# Fitting a minibinder to the helical face of TmpB

The surface of TmpB covered by this 65-residue minibinder was largely helical, a stretch of methionine, aliphatic and aromatic side chains bordered by charged ones. Two binder helices lay against it. All structures and binding effects described here were computed, and nothing was measured.

Target sequence: MEKNISTHTKGISQADMEKWIEAVVQGTVDGKQVDEKTAKQLDRIGSRSVSLEEATRIAKVLNAVTAQEVTGDFNDAFNAIDLMMIIMEDELGVTQEKVGKAKDKLNEKREAYLKEKQEELRQKQQEEEQKKTESDSNEKVIQLKKNDEQ

Starting binder sequence: SVKEELIEMMEEEIEKLEEMKESVEEQLKTASGGDEEVLKEYIELVDDMIEFVEEMKEIVEEVDA

Predicted complex (target, then binder):
């Protein structure tokens, strides 16, 4: 109906934002290791002017998507490994005992990863609360200049 | 055969894990301090997953050796 849907936006389109975020997560925003057509799309998207509010929103989305993407990728990898072990045992008769030491080692690292991710999130929440509470005065200026106060 | 299909699944998963490793390595380029150390541990986890899948693949290949 309306061609104005793509011009109706507050700036960056959802499709362009998704392409940009995906390229940032995969490390391809500079156009390396992608074909010329994709590199031109990324150059067009990346050269776009945005407001400070849009830049802030994009940065927050990138942080959330990056963390969610990594977590999802690890879950998918562990699920695939579990499926492979089931197939090995049920279809080929290879018991999980044969891979047991490597499996135990991997499980130890999986637990360490989950524990560190939870602790990292907790520490970031504490830092943001502490900054917000303590920087009640002229914190804006101090944040931009780094602090000169001692 | 199931054996051949399973080996192909393992090779595909290794390729996905290599891509995941590249993604974490890209994040590492902009990390500092404690974030850098955490991301290095994530890379080690991915490498261990690759090694585990490669070990499973070797075992499966020997089933009919």
């Amino acid at each position: 109906m309306e061609k104005n849907i793509s011009t109706h936006t507050k700036g960056i389109s959802q499709a362009d934002m998704e392409k940009w975020i995906e390229a940032v997560v995969q490390g391809t925003v500079d156009g390396k290791q992608v074909d010329e057509k994709t590199a031109k799309q990324l150059d067009r998207i990346g050269s776009r002017s945005v407001s400070l509010e849009e830049a802030t929103r994009i940065a927050k989305v990138l942080n959330a998507v990056t963390a969610q993407e990594v977590t999802g990728d690890f879950n998918d990898a562990f699920n695939a490994i579990d499926l492979m072990m089931i197939i090995m045992e049920d279809e080929l008769g290879v018991t999980q005992e044969k891979v047991g030491k490597a499996k135990d080692k991997l499980n130890e690292k999986r637990e360490a990863y989950l524990k560190e991710k939870q602790e990292e999130l907790r520490q970031k929440q504490q830092e943001e609360e502490q900054k917000k509470t303590e920087s009640d005065s002229n914190e804006k200026v101090i944040q931009l200049k780094k602090n000169d106060e001692q | 055969s199931v054996k051949e299909e399973l080996i192909e699944m393992m090779e595909e998963e290794i390729e996905k894990l290599e891509e995941m490793k590249e993604s974490v390595e890209e994040q590492l380029k902009t990390a500092s301090g404690g974030d850098e150390e955490v991301l290095k541990e994530y890379i080690e986890l991915v490498d261990d997953m690759i090694e585990f899948v490669e070990e499973m693949k070797e075992i499966v290949e020997e089933v009919d050796a």

Each design was made from the incumbent, the best binder so far, and compared with it. Substitutions were carried forward only when a design became the incumbent. Below, residues numbered up to 65 belong to the binder, and higher numbers belong to TmpB.

## The aromatic patch and the interface edges

With Y42W/M49W, predicted binding was sharply reduced. In the starting binder, Y42 rested on target Y113, while M49, midway along helix 2, sat among target F74, A77, F78, I81 and L106. The variant could not be placed reliably, so its contacts were unknown. Tryptophan may have been too bulky for the methionine's site, although either substitution could have been responsible.

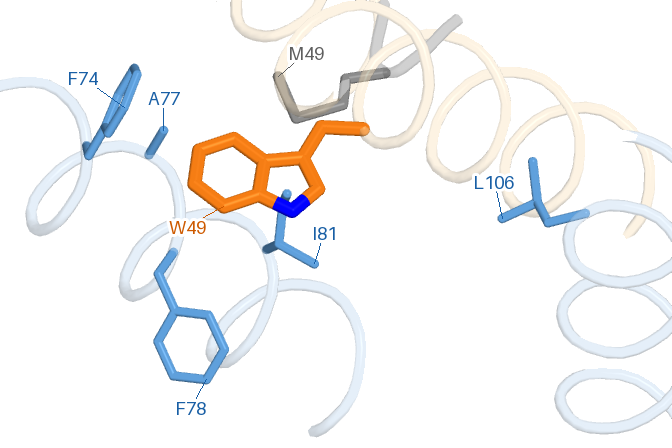
M49W is shown with the old side chain in gray, the new one in orange, and target F74, A77, F78, I81 and L106 in blue. Throughout, dashed lines are the polar contacts of just the one model drawn; the text counts only contacts that most of the models share.

M9W/M20K/E55L/M56I left predicted binding essentially unchanged. On helix 1, W9 kept target M84 and exchanged I87 for A80 and L83, while K20 traded packing on D73 and F74 for a salt bridge to D73. On helix 2, L55 reached target K103, and I56 added V99 to M84 and M88. Gains and losses may have cancelled.

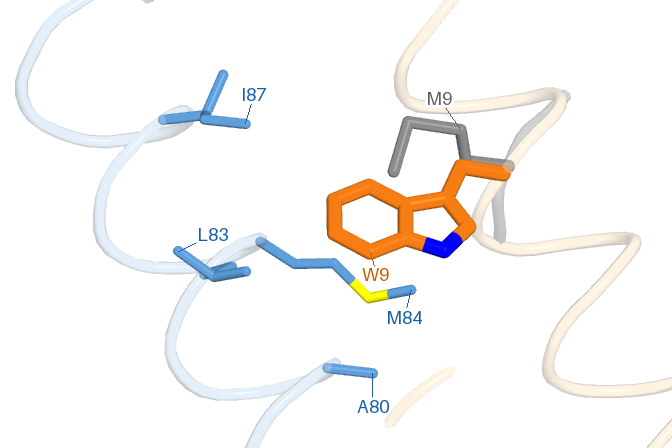
M9W is shown near target A80, L83, M84 and I87, with the old binder laid onto the new pose.

Predicted affinity was lower for V2S/Q27E/E41I/E44K. Of these positions, only V2 had packed appreciably, against target E91 and L92. Q27 had grazed T66 and V70, E41 had faced the like-charged E116, and E44 had lacked a steady partner. No dependable binding arrangement emerged, leaving the cause unresolved.

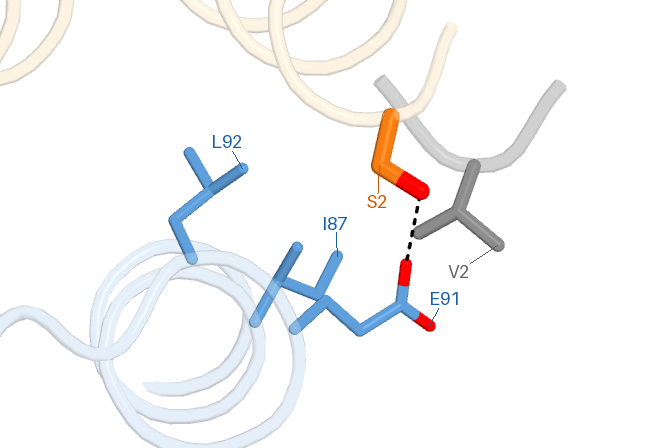
V2S is shown beside target I87, E91 and L92.

M20L/M49L improved predicted binding and became the incumbent. L20 retained target D73 and F74 and added V70. L49 kept F74, F78 and L106 but gave up A77 and I81. Leucine is hydrophobic like methionine but has less flexibility to lose on binding, which may have suited the surface around F74. The contributions of the two substitutions could not be separated.

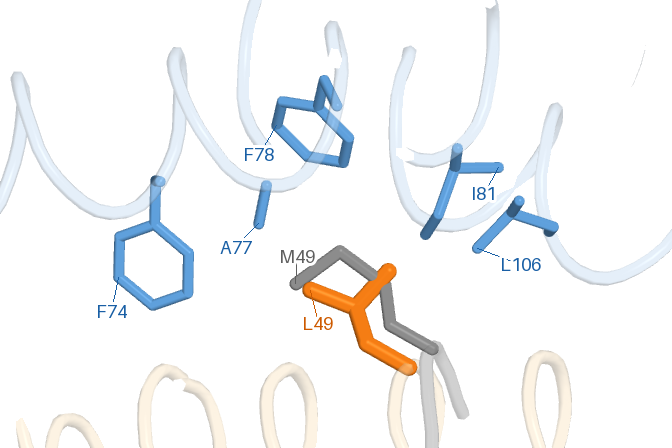
M49L is shown among target F74, A77, F78, I81 and L106.

K3G/L6R/Y42L/E55F was predicted to diminish binding greatly. K3 and E55 had only brushed the target, but L6 had nestled against target M84, I87 and M88, and Y42 had touched F74 and Y113 while hydrogen bonding to K117. The variant's placement was uncertain. Putting charged arginine on a nonpolar patch was a plausible cause, and glycine may also have weakened helix 1.

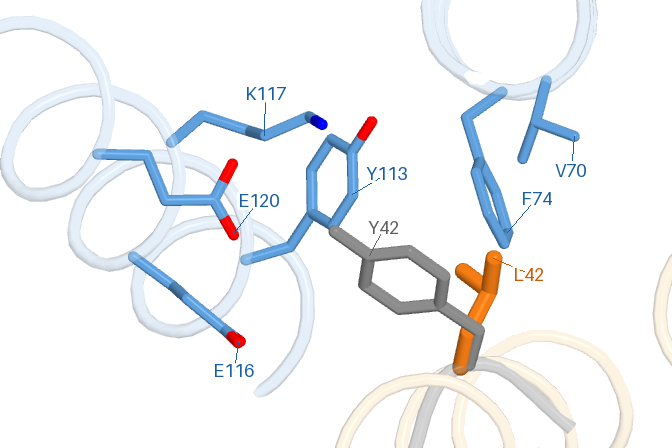
Y42L is shown near target F74, Y113 and K117, with the variant laid onto the earlier design's pose.

## The central hydrophobic strip

Predicted affinity was much lower with M10Y/L45Y/L49F/E51Y. Y10 added target I81, F49 gained A77 and I81 but lost L106, and Y51 reached L106 and K109. Y45 kept only F74, whereas leucine had also touched K109 and Y113. Contacts shifted elsewhere too, suggesting that the added rings displaced the helices despite finding new partners.

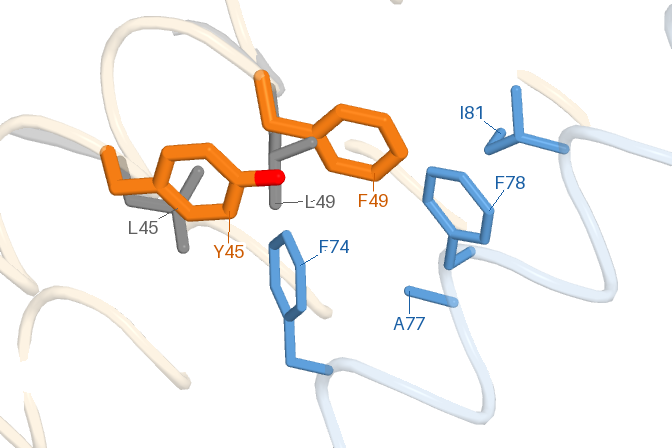
L49F and L45Y are shown with target F74, A77, F78 and I81, with the old binder laid onto the new pose.

E13M/L20Q reduced predicted binding. On helix 1, M13 kept target M84 and exchanged A80 for A77 and I81. Q20 hydrogen bonded to D73 but gave up leucine's contacts with V70 and F74. Farther away, binder Y42 lost its hydrogen bond to target K117, and F52 lost M85, so the cost may have been spread across the interface.

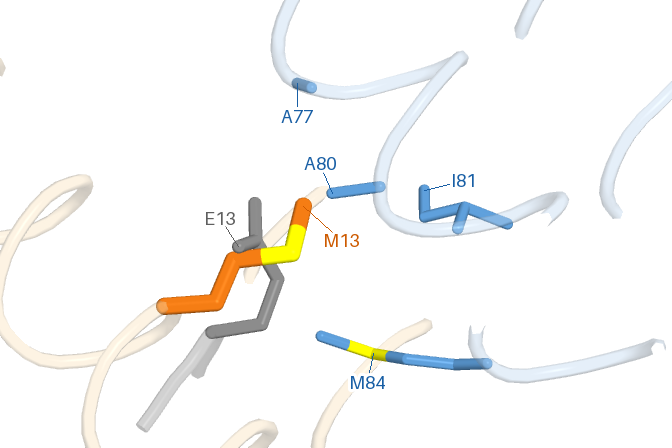
E13M is shown against target A77, A80, I81 and M84.

For V2E/M56L, predicted affinity stayed about level. E2 still touched target E91, now bringing like charges together, perhaps tolerably because solvent can screen charges at a helix end. L56 preserved methionine's contacts with target M88 and V99 but lost M85. Neither substitution was carried forward from this design.

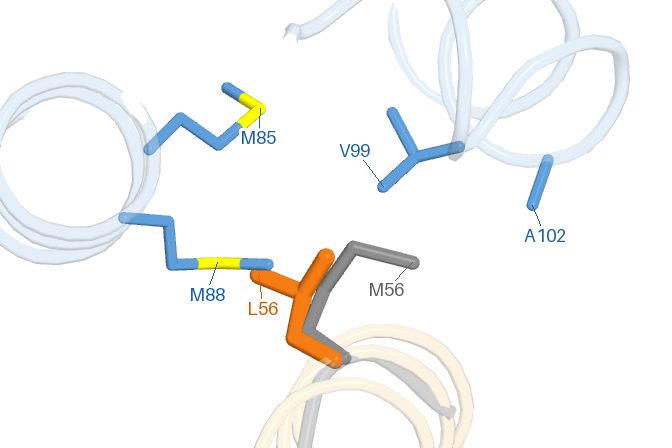
M56L is shown with target M85, M88, V99 and A102.

Predicted binding was strongly reduced by L45Q/V53M, both on helix 2. Q45 remained against target F74 and Y113 but lost K109, while M53 added M84 to valine's contact with I81. Binder Y42 also parted from target Y113 and K117. Burying a polar amide between aromatic rings may have been costly, though crowding by the longer M53 was also possible.

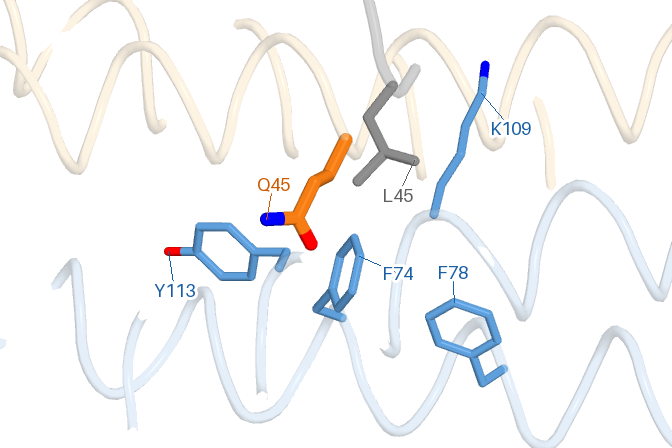
L45Q is shown among target F74, F78, K109 and Y113.

M9F/M10Q was predicted to boost binding, and both substitutions joined L20 and L49 in the new incumbent. F9 lay on target A80 and M84, where methionine had touched L83 and M84. Q10 kept M84 but released M88, which binder I59 now contacted. Alanine's small side chain may have left a convenient shelf for the phenyl ring, but neither substitution was tested alone.

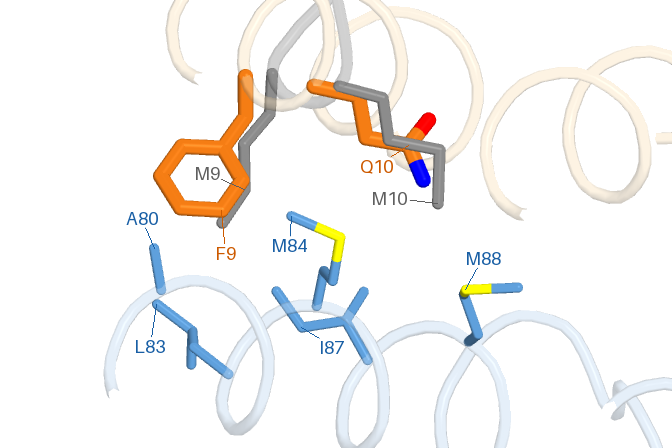
M9F and M10Q are shown along target A80, L83, M84, I87 and M88.

## The flanks of the strip

With E13L/F52Y, predicted binding was effectively unchanged. L13 kept target A80 but lost M84. On helix 2, Y52 retained phenylalanine's contacts with I81, M85, A102, K103 and L106 and added M84. The site appeared to have room for the hydroxyl, with no net benefit from this combination.

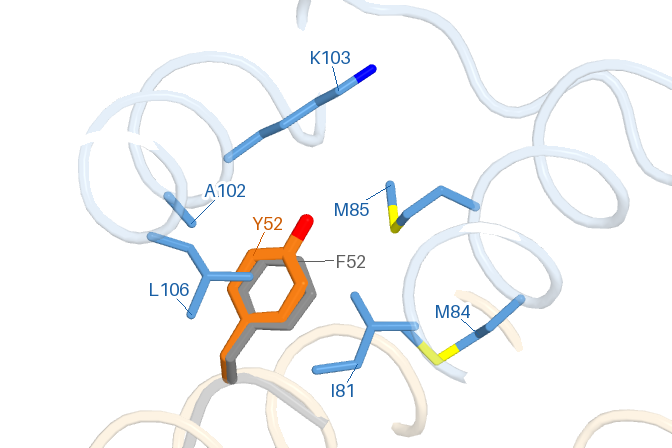
F52Y is shown among target I81, M84, M85, A102, K103 and L106.

E41K/Y42M made little difference to predicted affinity. K41 replaced a like-charge encounter with a salt bridge to target E116. M42 touched F74 and K117 but lacked tyrosine's hydrogen bond to K117 and its packing on V70 and Y113. The effects may have offset each other, or both may have been small, as is common at an interface rim.

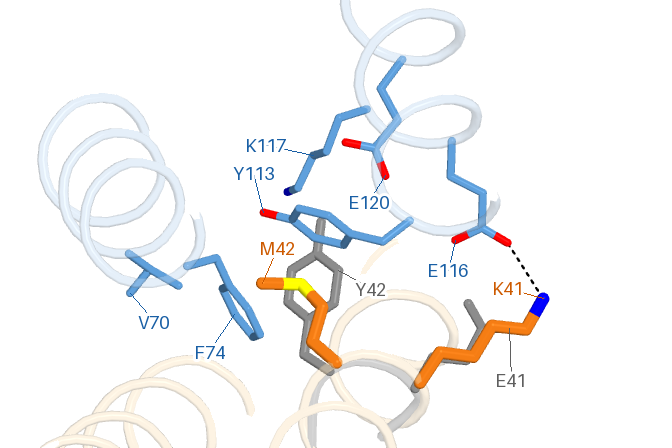
Y42M and E41K are shown near target V70, F74, Y113, E116 and K117.

F9Y/L49Y gave far lower predicted affinity. Y9 kept target A80 and M84 and added L83. Y49 held F74 and L106 but exchanged F78 for A77, while binder L6 lost target M88 and L20 lost F74. As in the earlier designs with an aromatic residue at 49, the ring may have disturbed the seating of the binder, although a cost from Y9 could not be excluded.

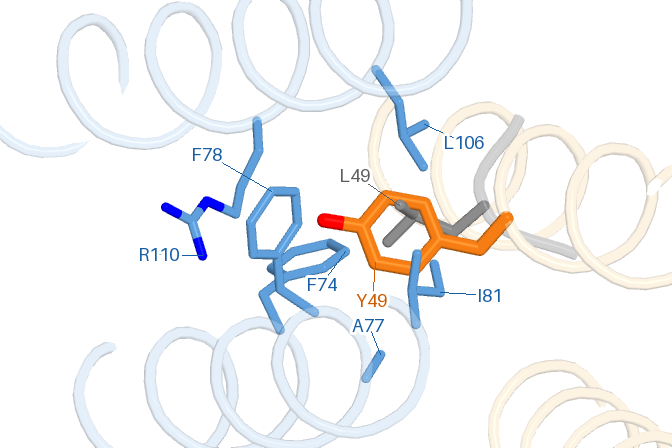
L49Y is shown with target F74, A77, F78, I81, L106 and R110.

Predicted binding was reduced with F9K/F52Y. K9 only skimmed target M84, where phenylalanine had covered both A80 and M84. Y52 exchanged M85 for K105 and hydrogen bonded to the backbone of A102 and K103. Because F52Y had been tolerated alongside E13L, lost packing at position 9 seemed the likelier cause.

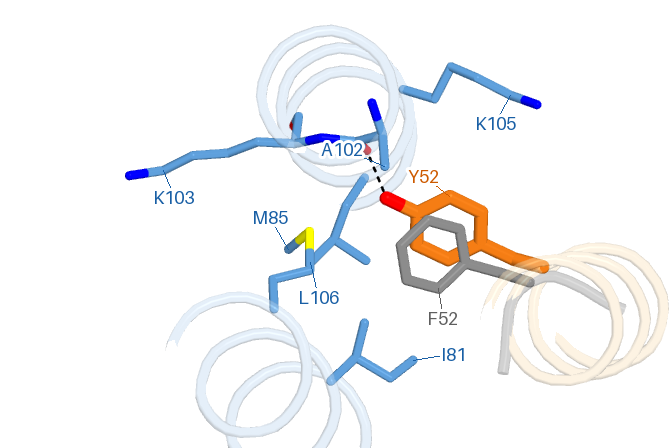
F52Y is shown beside target I81, M85, A102, K103, K105 and L106.

## The methionine cluster and the opposite end

M56Q/V60I was predicted to diminish binding substantially. Late in helix 2, I60 preserved valine's contacts with target M88 and L92. Q56 kept M88 but lost M85 and V99, and neighbouring binder I59 lost M88. This suggested that a polar amide at 56 was a poor match for its hydrophobic surroundings.

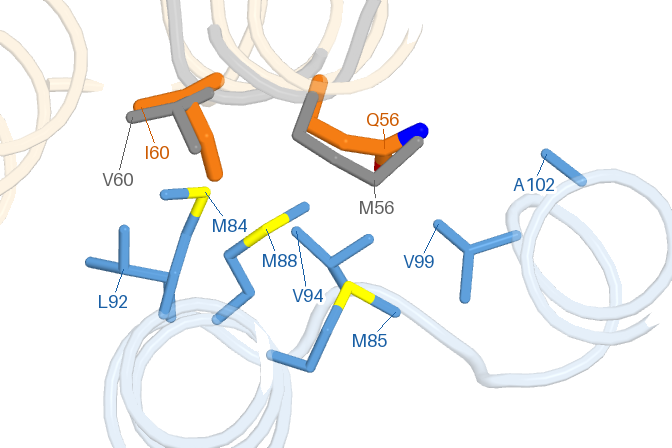
M56Q and V60I are shown near target M84, M85, M88, L92 and V99.

Predicted affinity was higher for E13T/Y42Q/F52I/M56L, which became the incumbent. T13 kept only target M84, and Q42 only F74. I52 touched K105 and L106, withdrawing from I81, M85, A102 and K103. L56 lost V99 but now met M84, M85, M88 and A102. Binder E55 also gained a salt bridge to target K105.

M56L had brought no gain alongside V2E, when F52 was present. Shrinking residue 52 may have let leucine settle differently one helical turn away, although no design isolated that pairing.

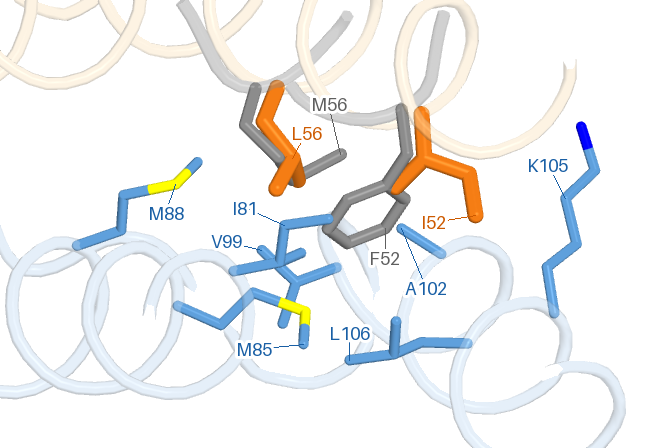
M56L and F52I are shown among target I81, M85, M88, V99, A102, K105 and L106.

With L20F/Q42S/L56K/V63K, predicted binding was severely reduced. L20 and Q42 had both touched target F74, V63 had lain loosely near L92 and V94, and L56 had occupied the methionine cluster. No trustworthy structure of the new complex was obtained. Burying lysine at 56 was a likely liability, consistent with the earlier glutamine design.

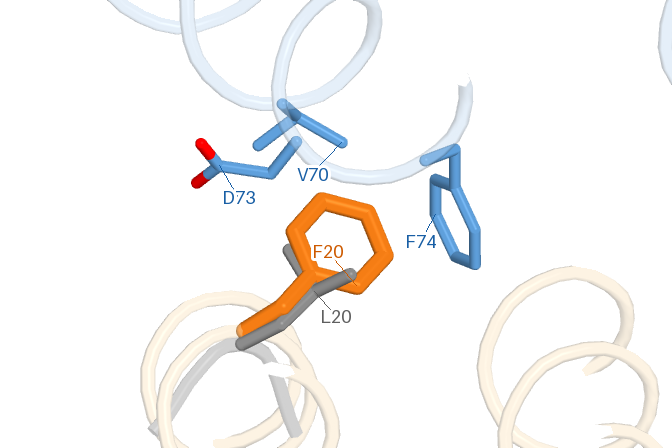
L20F is shown near target V70, D73 and F74, with the variant laid onto the earlier design's pose.

L20Y/V24I left predicted binding about the same, and the incumbent stayed. Y20 kept target D73 but lost V70 and F74, and binder Q27 lost target T66. Neither side chain at 24 made a lasting contact. The contacts did not explain why these losses cost so little.

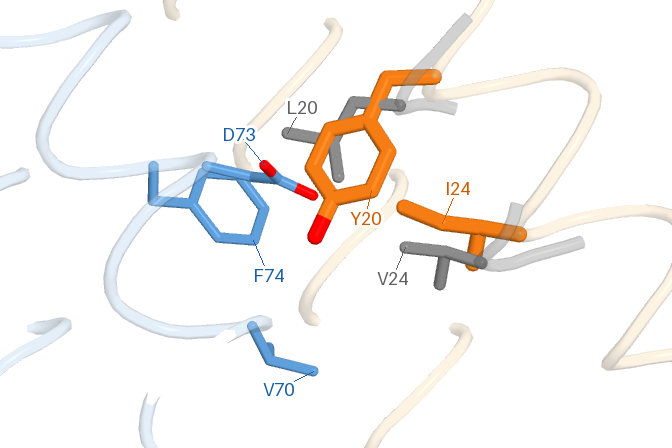
L20Y and V24I are shown with target V70, D73 and F74.

## The interface as a whole

The best design overall carried M9F/M10Q/E13T/M20L/Y42Q/M49L/F52I/M56L. Its predicted binding was greatly improved over the start, and its interface was modelled with confidence.

Final binder sequence: SVKEELIEFQEETIEKLEELKESVEEQLKTASGGDEEVLKEQIELVDDLIEIVEELKEIVEEVDA

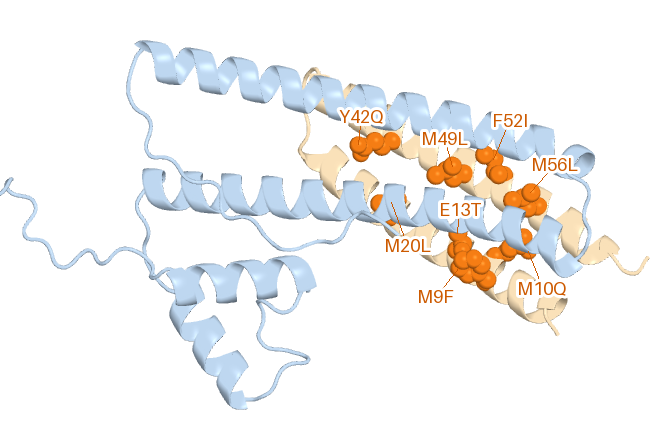
The final complex is shown with the target in pale blue, the binder in pale orange, and side chains that differ from the start as orange spheres.

The predictions favored a row of medium-sized aliphatic side chains on binder helix 2. L45, V46 and L49 covered the region around target F74, I52 and V53 met L106 and I81, and L56, I59 and V60 gathered around M88. On helix 1, they favored hydrophobic L6 and F9 against target M84, accepted polar Q10 and T13 alongside, and retained L20 near F74, where tyrosine was also tolerated.

At the rim, acidic D48 and E55 paired with target K109 and K105, and position 42 did not need a ring. Extra contacts or salt bridges did not reliably raise predicted affinity. The predictions disfavored designs with an aromatic residue at 49, glutamine or tyrosine at 45, glutamine or lysine at 56, or a positive charge at 6 or 9. Although each came with other substitutions, together they pointed toward a compact, nonpolar core with charges kept at its edges.